# Mutating a minibinder against an Abi-like protein from Sphingomonadaceae

Target, the Abi-like protein or possibly one domain of it: MTGQSDQRDSDSRQKLLRLMMSALDFRHALSAATFLLEDVDWTKSYRSEELRRFKCYETTMVVSYARPFTQARGHGAPFGWKLIKPAFQINEAEAALHSRLMDSRNRLHAHSDGYTTLIRPEIWRSDLPNGSTFDFLAIMGGEQLVFAENDVEAIHAFLWKLRHHVDNAVQSYPAPRDGIPIVVADMFGARTEDG

Starting binder: MEEIKREIEEVKHEMRILGQMVIDSGSEEARGYFNELIAILGFVMVNLDKAEATDDEGLKEAYKDRIRVLLDEIYEVMDQLREVLAR

Computed backbone of the complex, before any changes:
């Protein structure tokens, strides 16, 4: 009876998909960290457009790093360290970076509370010459880099190692043969009966 | 810090005056420049908060330098807004 073999093949393909999607996310995070290190001179003062661009890099680094660990994907369990053990062993410093990245992502997604503490609403009142008043609600908020240069350097080194081990796990996995595209919806709906 | 804080309050005062003029004008172009002023001021206020929160004098001076660059940007945009309002 092939039912248990089909379930194990399905479980194996789900793990491979999870590894491949995680690899892409970690690559995006690594790229963002690289662009920060290449483009930002932390001793320089920048105008607002450049600050917004750098914040986009930082946001990409944080969001892309966090994506593998969340359950919002709907395609099996999230990424866990066991998928790349025993070759990868997270140390205390790396675990601290992980916590900071996840905390930073959570603040971005809980933005109504976090952005409320960063938003500075002020009512600006002007008296008009005709004796009436005008009220303007000035809603001020600013985006600021959370991670300093040495933080981003450490994150970059961590992501380089992490991406390397995830890529190795993907390459060591028995993958479907040529001509069968891996698409998330197709993988769950397609019949795949060969290795 | 008091000198920078005083300058920021003067900028806010000027922006309140300009905001009223923008509303009176009905100009969409003027509103665009005013919205840009608000956005830049947001960066100023975040850096002010960081400057006040740190005891590291080097970091404090770095945040103050960022504020000075952003205030110069505000003055440039204010000039552009005044030109639009003068039409």
């Amino acid at each position: 009876m092939t039912g248990q073999s089909d379930q194990r093949d399905s479980d194996s393909r789900q793990k491979l998909l999870r590894l491949m999607m995680s690899a892409l996310d970690f690559r995006h995070a690594l790229s963002a960290a690289t662009f920060l290190l290449e483009d930002v001179d932390w001793t320089k003062s920048y105008r607002s457009e450049e600050l917004r661009r750098f914040k986009c890099y930082e946001t990409t680094m944080v969001v892309s790093y966090a994506r593998p660990f969340t359950q919002a994907r709907g395609h099996g369990a999230p990424f866990g360290w066991k998928l790349i053990k025993p070759a990868f062993q997270i140390n205390e410093a790396e675990a601290a970076l992980h916590s900071r990245l996840m905390d930073s992502r959570n603040r971005l997604h809980a933005h109504s509370d976090g952005y409320t503490t960063l938003i500075r609403p002020e009512i600006w009142r002007s008296d008009l010459p005709n004796g009436s008043t005008f009220d303007f609600l000035a809603i001020m908020g600013g985006e600021q880099l959370v991670f300093a240069e040495n933080d981003v350097e450490a994150i970059h080194a961590f992501l380089w190692k992490l991406r390397h081990h995830v890529d190795n796990a993907v390459q060591s996995y028995p993958a479907p043969r040529d001509g069968i595209p891996i698409v998330v919806a197709d993988m769950f709906g397609a019949r795949t009966e060969d290795g | 810090m008091e000198e920078i804080k005083r300058e920021i309050e003067e900028v806010k005062h000027e922006m309140r005056i300009l905001g009223q003029m923008v509303i009176d004008s009905g100009s969409e172009e003027a509103r665009g420049y005013f919205n840009e002023l608000i956005a830049i001021l947001g960066f100023v206020m975040v850096n002010l908060d960081k400057a006040e929160a740190t005891d590291d004098e080097g970091l404090k001076e770095a945040y103050k330098d960022r504020i000075r660059v952003l205030l110069d940007e505000i003055y440039e945009v204010m000039d552009q807004l005044r030109e639009v309002l003068a039409r």

All structures and binding outcomes here were computed, not measured.

## Gln20Ala, Ala62Lys and Asp72Glu

For the binder mutations glutamine 20 to alanine, alanine 62 to lysine and aspartate 72 to glutamate, the predicted binding outlook was positive. Ala20, on the first helix, gave up glutamine's packing against target Leu128 and Phe134, while nearby Arg16 gained a backbone hydrogen bond with target Ser126. On the third helix, the long Lys62 reached the backbone of target Trp42, and position 72 stayed out of steady contact. The new bonds may have outweighed the lost packing, and this variant became the current lead.

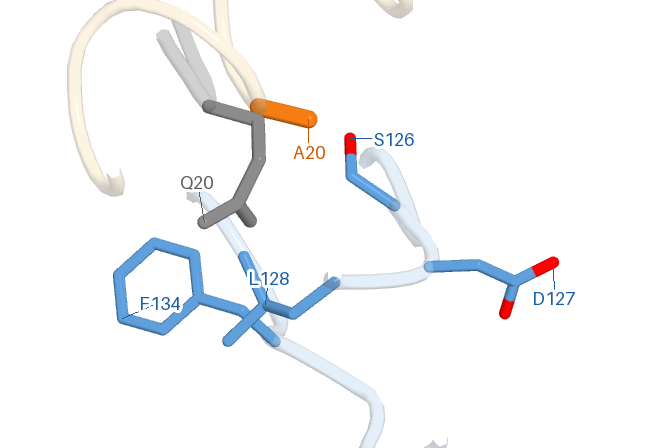
Glutamine 20 to alanine near target Ser126, Asp127, Leu128 and Phe134, with the old side chain gray, the new one orange and the target blue. These views use one predicted model apiece and draw its polar contacts as dashes; a bond that most other predictions lack is treated as absent in the text.

## Arg66Met and Glu73Asp

Upon mutation of arginine 66 to methionine and glutamate 73 to aspartate, the complex was predicted to form less readily. Arg66 had touched target Ser45, while Glu73 had rested against target Arg47 and hydrogen-bonded to the side chain and backbone of target Ser48. Neither replacement held a steady contact. Aspartate kept the charge but, one carbon shorter, may have lacked the reach. Both mutations were dropped.

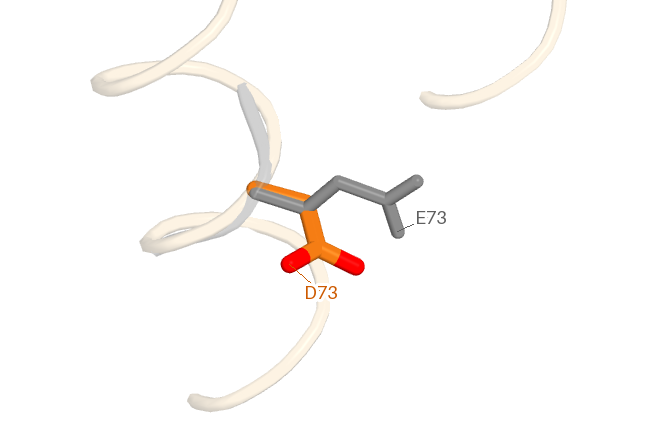
Glutamate 73 to aspartate, with the earlier binder overlaid on the new pose and no target residue near enough to draw.

## Asp24Glu and Glu73Gln

The short version for aspartate 24 to glutamate with glutamate 73 to glutamine: likely worse binding. Asp24 had lain against target Pro129, but this variant could not be placed reliably and was discarded. Glutamine preserved glutamate's length without its charge, which may have mattered beside the positive target Arg47, although the longer residue at 24 could also have contributed.

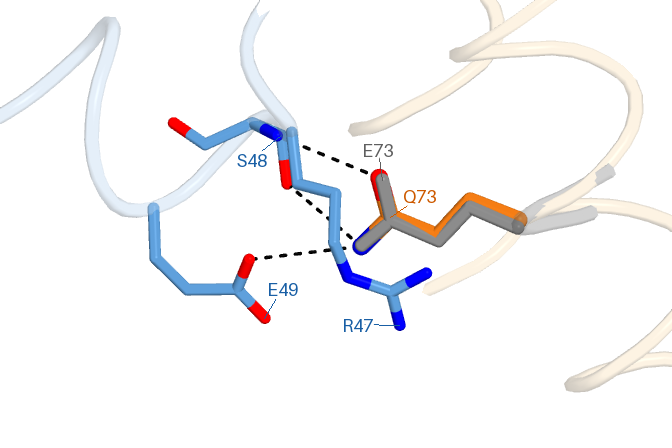
Glutamate 73 to glutamine beside target Arg47, Ser48 and Glu49.

## Ala39Ser and Lys50Glu

With alanine 39 to serine and lysine 50 to glutamate, the binding outlook was likely positive. On the second helix, Ala39 had made no steady contact, whereas serine's hydroxyl hydrogen-bonded to target Arg52. Position 50 only grazed target Gln144 with either charge. The added bond offered the simplest explanation, though it was not tested alone, and both mutations entered the current lead.

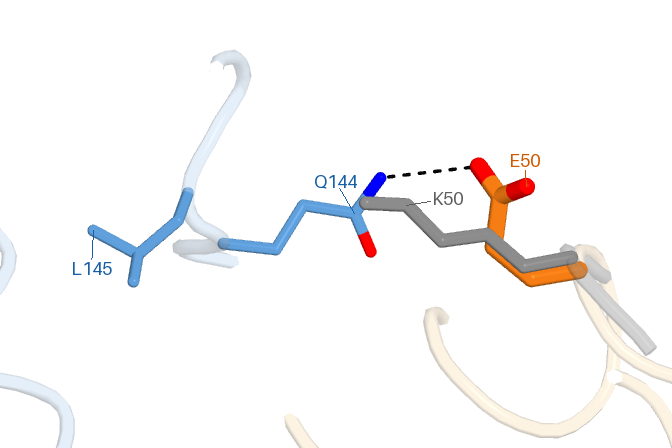
Lysine 50 to glutamate near target Gln144 and Leu145.

## Ala20Gln, Ser39Ala and Glu50Lys

After alanine 20 to glutamine, serine 39 to alanine and glutamate 50 to lysine, the modelled complex formed less readily. Gln20 again packed against target Leu128 and Phe134, and hydrogen-bonded to target Ser126 and Asp127. However, Ala39 could not bond to target Arg52, Arg16 lost its backbone bond, and Ile38 and Met45 lost packing. Position 50 remained peripheral. Local gains apparently failed to offset losses elsewhere, so these reversions were not kept.

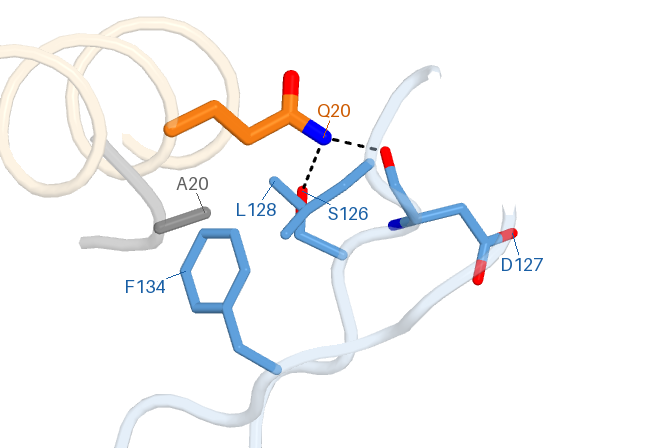
Alanine 20 to glutamine near target Ser126, Asp127, Leu128 and Phe134.

## Phe43Glu and Val69Ala

In short, phenylalanine 43 to glutamate with valine 69 to alanine meant weaker predicted binding. The Phe43 ring had nestled among target Ser48, Leu51, Arg52 and Glu143, and Val69 had covered target Ser45 and Arg47. Both positions lost contact, and the binder adopted a different pose. A charge probably substituted poorly for the ring, while alanine offered less packing surface. The current lead stood.

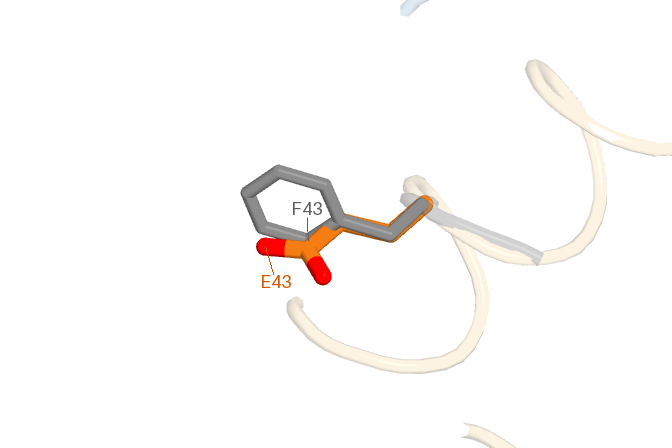
Phenylalanine 43 to glutamate, with the earlier binder overlaid on the new pose and no target residue near enough to draw.

## Phe43Leu, Val69Met and Leu70Tyr

The computed binding outlook for phenylalanine 43 to leucine, valine 69 to methionine and leucine 70 to tyrosine was negative. Leu43 occupied much the same site but no longer touched target Arg52, and Ser39 lost its bond to that residue. Met69 let go of target Arg47. Tyr70 traded packing on target Ser48 for a hydrogen bond to the backbone of target Tyr46. Shape seemed to matter as well as hydrophobicity, and the variant was set aside.

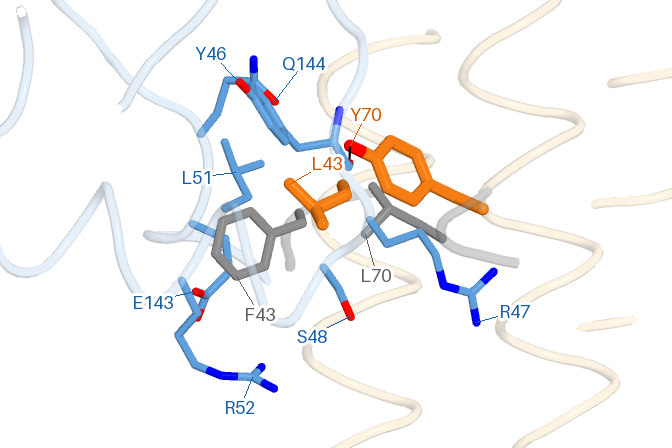
Phenylalanine 43 to leucine and leucine 70 to tyrosine among target Tyr46, Arg47, Ser48, Leu51, Arg52, Glu143 and Gln144.

## Ala20Leu and Glu73Pro

Upon mutation of alanine 20 to leucine and glutamate 73 to proline, the complex was expected to form far less readily. No dependable pose emerged. Proline could not reproduce glutamate's bonds to target Ser48 and tends to disrupt helices. That plausibly explained the result, though leucine also added bulk near target Ser126 and Leu128. Neither mutation was retained.

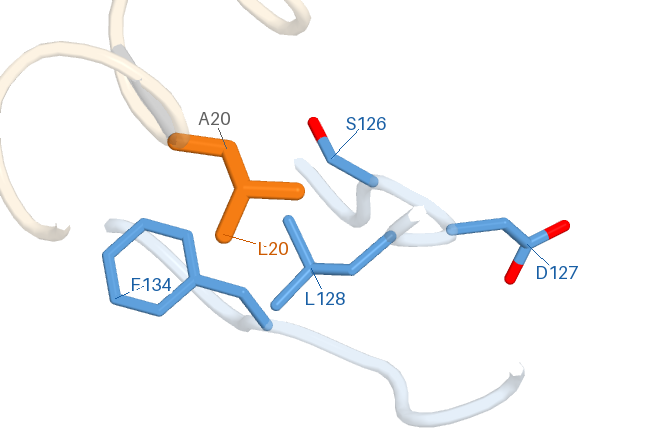
Alanine 20 to leucine, overlaid on the earlier pose near target Ser126, Asp127, Leu128 and Phe134.

## Ile40Val, Val46Met and Leu70Val

The short version for isoleucine 40 to valine, valine 46 to methionine and leucine 70 to valine: much worse predicted binding. Ile40 had only brushed target Ser48, but Val46 had fitted against target Gly142 and Gln144, and Leu70 against target Arg47 and Ser48. Methionine may have crowded the first patch while valine underfilled the second. With the pose uncertain, neither idea could be checked, and the current lead remained.

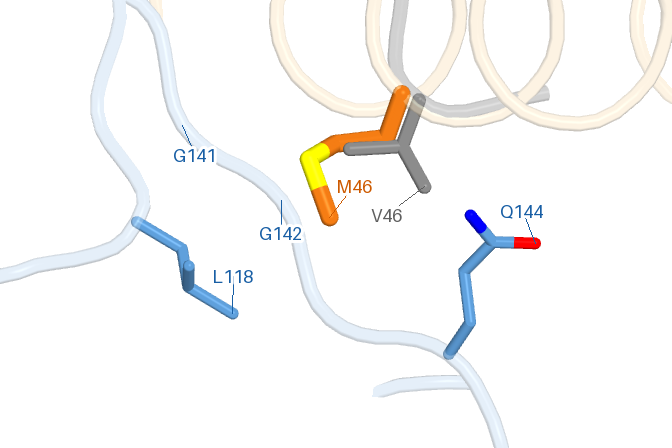
Valine 46 to methionine near target Leu118, Gly141, Gly142 and Gln144.

## Arg16Tyr and Ile23Phe

For arginine 16 to tyrosine and isoleucine 23 to phenylalanine, the binding outlook was likely neutral. Tyr16 still packed on target Trp124 and spread onto target Arg125 and Ser126, with a hydrogen bond to the Arg125 backbone replacing the one to Ser126. Phe23 kept target Phe134 and added target Leu128 and Thr133. This surface accommodated aromatic rings without a predicted benefit, so the current lead was unchanged.

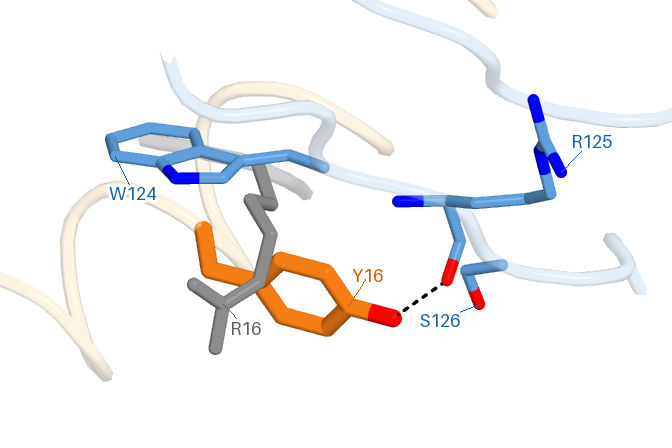
Arginine 16 to tyrosine beside target Trp124, Arg125 and Ser126.

## Val46Phe, Leu70Thr and Glu73Asp

With valine 46 to phenylalanine, leucine 70 to threonine and glutamate 73 to aspartate, the modelled complex formed much less readily. The variant had no reliable pose and was dropped. A ring may have been too bulky against target Gly142 and Gln144, while both third-helix mutations shortened side chains that had met target Arg47 and Ser48.

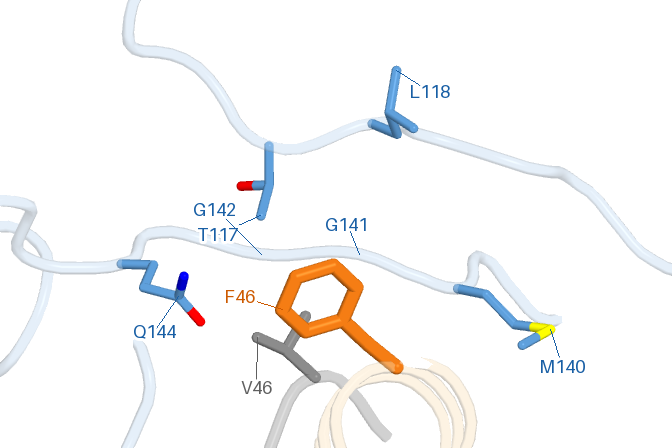
Valine 46 to phenylalanine near target Thr117, Leu118, Met140, Gly141, Gly142 and Gln144.

## Phe43Met and Leu70Ile

Put briefly, phenylalanine 43 to methionine with leucine 70 to isoleucine gave far weaker predicted binding. Both residues had packed around target Ser48, and their replacements left the binder's placement unresolved. Methionine lacks a flat, rigid ring, and isoleucine branches closer to the backbone than leucine, so either could have spoiled the fit. The current lead stayed.

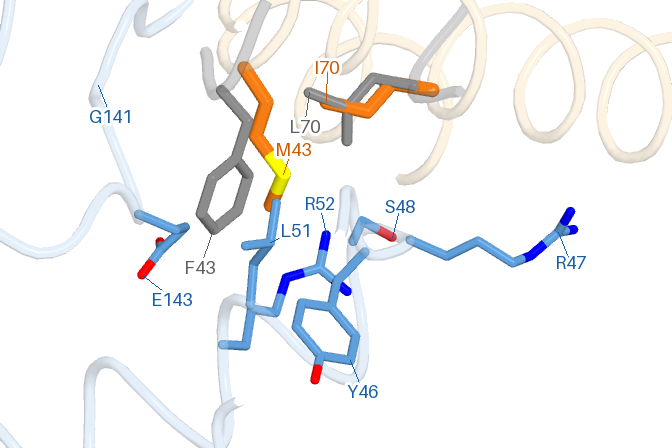
Phenylalanine 43 to methionine and leucine 70 to isoleucine among target Tyr46, Arg47, Ser48, Leu51, Arg52, Gly141 and Glu143.

## Arg16Lys, Phe34Leu and Arg66Asp

The predicted binding outlook for arginine 16 to lysine, phenylalanine 34 to leucine and arginine 66 to aspartate was positive. Lys16 preserved arginine's contacts, and Leu34 still packed on target Phe136. Asp66 kept the contacts with target Ser45 and added a hydrogen bond to it, perhaps also suiting a loop that carries positive Lys44 and Arg47. Binder Lys62 shifted from target Trp42 to Thr43 and Lys44, and binder Ile38 gained target Ala138. Although Ser39 lost its bond, all three mutations joined the current lead.

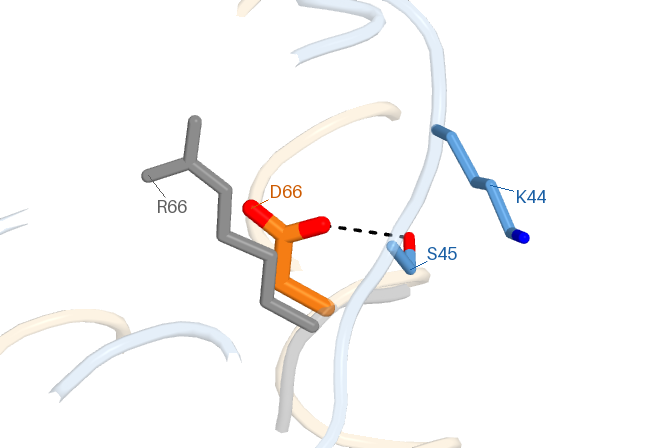
Arginine 66 to aspartate beside target Lys44 and Ser45.

## Val22Ala, Tyr33His and Asn47Asp

Upon mutation of valine 22 to alanine, tyrosine 33 to histidine and asparagine 47 to aspartate, the complex was predicted to form more readily. Direct contacts did not explain this: positions 22 and 33 had none that persisted, and 47 only skimmed target Gln144 before and after. Elsewhere, Ser39 regained its bond to target Arg52, Ala20 and Asp24 met target Phe134 and Leu128 respectively, and Val46 lost target Gly142. The helices may have settled differently. This variant became the current lead.

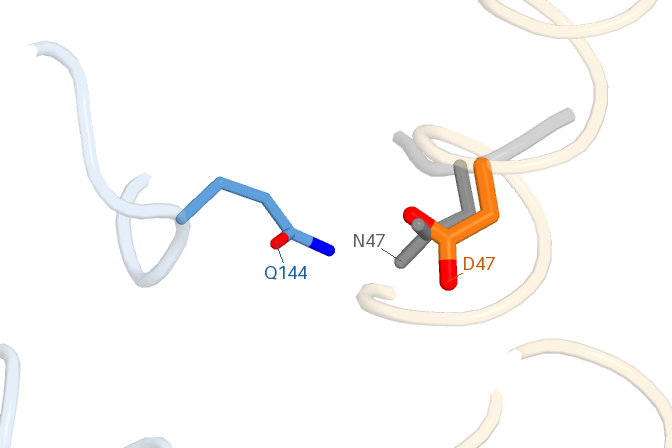
Asparagine 47 to aspartate near target Gln144.

## Phe43Leu and Lys62Gln

The short version for phenylalanine 43 to leucine with lysine 62 to glutamine: likely much worse binding. Phe43 had packed against target Ser48, Leu51, Arg52, Glu143 and Gln144, while Lys62 had bonded to the backbone of target Lys44. Shrinking the first and neutralizing the second may have loosened both sites, but no trustworthy pose was available to show it. The variant was discarded.

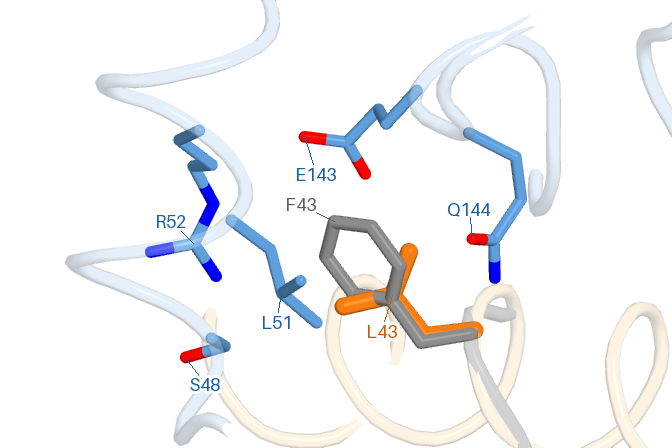
Phenylalanine 43 to leucine, overlaid on the earlier pose among target Ser48, Leu51, Arg52, Glu143 and Gln144.

## The resulting design and the target's preferences

The best design was the lead that acquired Ala22, His33 and Asp47. Its interface was confidently modelled, and its predicted binding was far better than the starting binder's.

Final binder: MEEIKREIEEVKHEMKILGAMAIDSGSEEARGHLNELISILGFVMVDLDEAEATDDEGLKEKYKDDIRVLLEEIYEVMDQLREVLAR

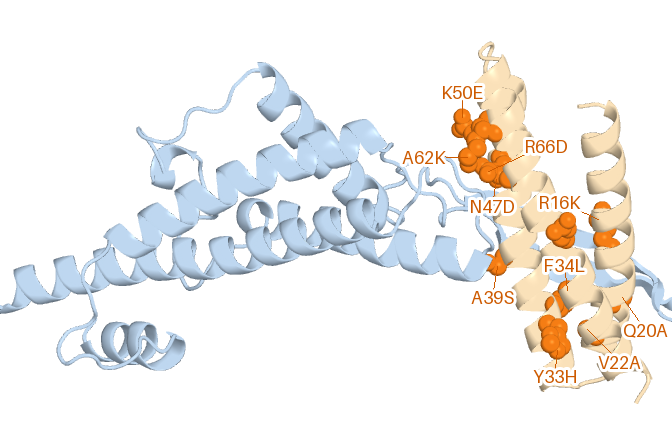
The final complex, with the target pale blue, the binder pale orange and side chains that differ from the start as orange spheres.

The predictions favored nonpolar packing along the target's strands, with binder Met15, Ile38 and Leu41 on Trp124, and binder Ile23 and Leu34 on Phe136. Salt bridges flanked the interface, joining binder Lys12, Asp49 and Glu76 to target Glu122, Arg120 and Arg47 respectively. Of these binder positions, only 23 and 34 were varied.

Around target Ser48, the predictions favored an aromatic ring at binder position 43, leucine at 70 and glutamate's length and charge at 73, supported by compact valines at 46 and 69. Every variant altering one of these fared worse, though each carried more than one mutation. Improved variants brought in a small alanine at 20 and hydrogen-bonding side chains in Ser39, Lys62 and Asp66.

The changes the predictions argued against were losing the ring at 43, enlarging 46, reshaping 69 or 70, and shortening, neutralizing or placing proline at 73, even when the substitution looked conservative.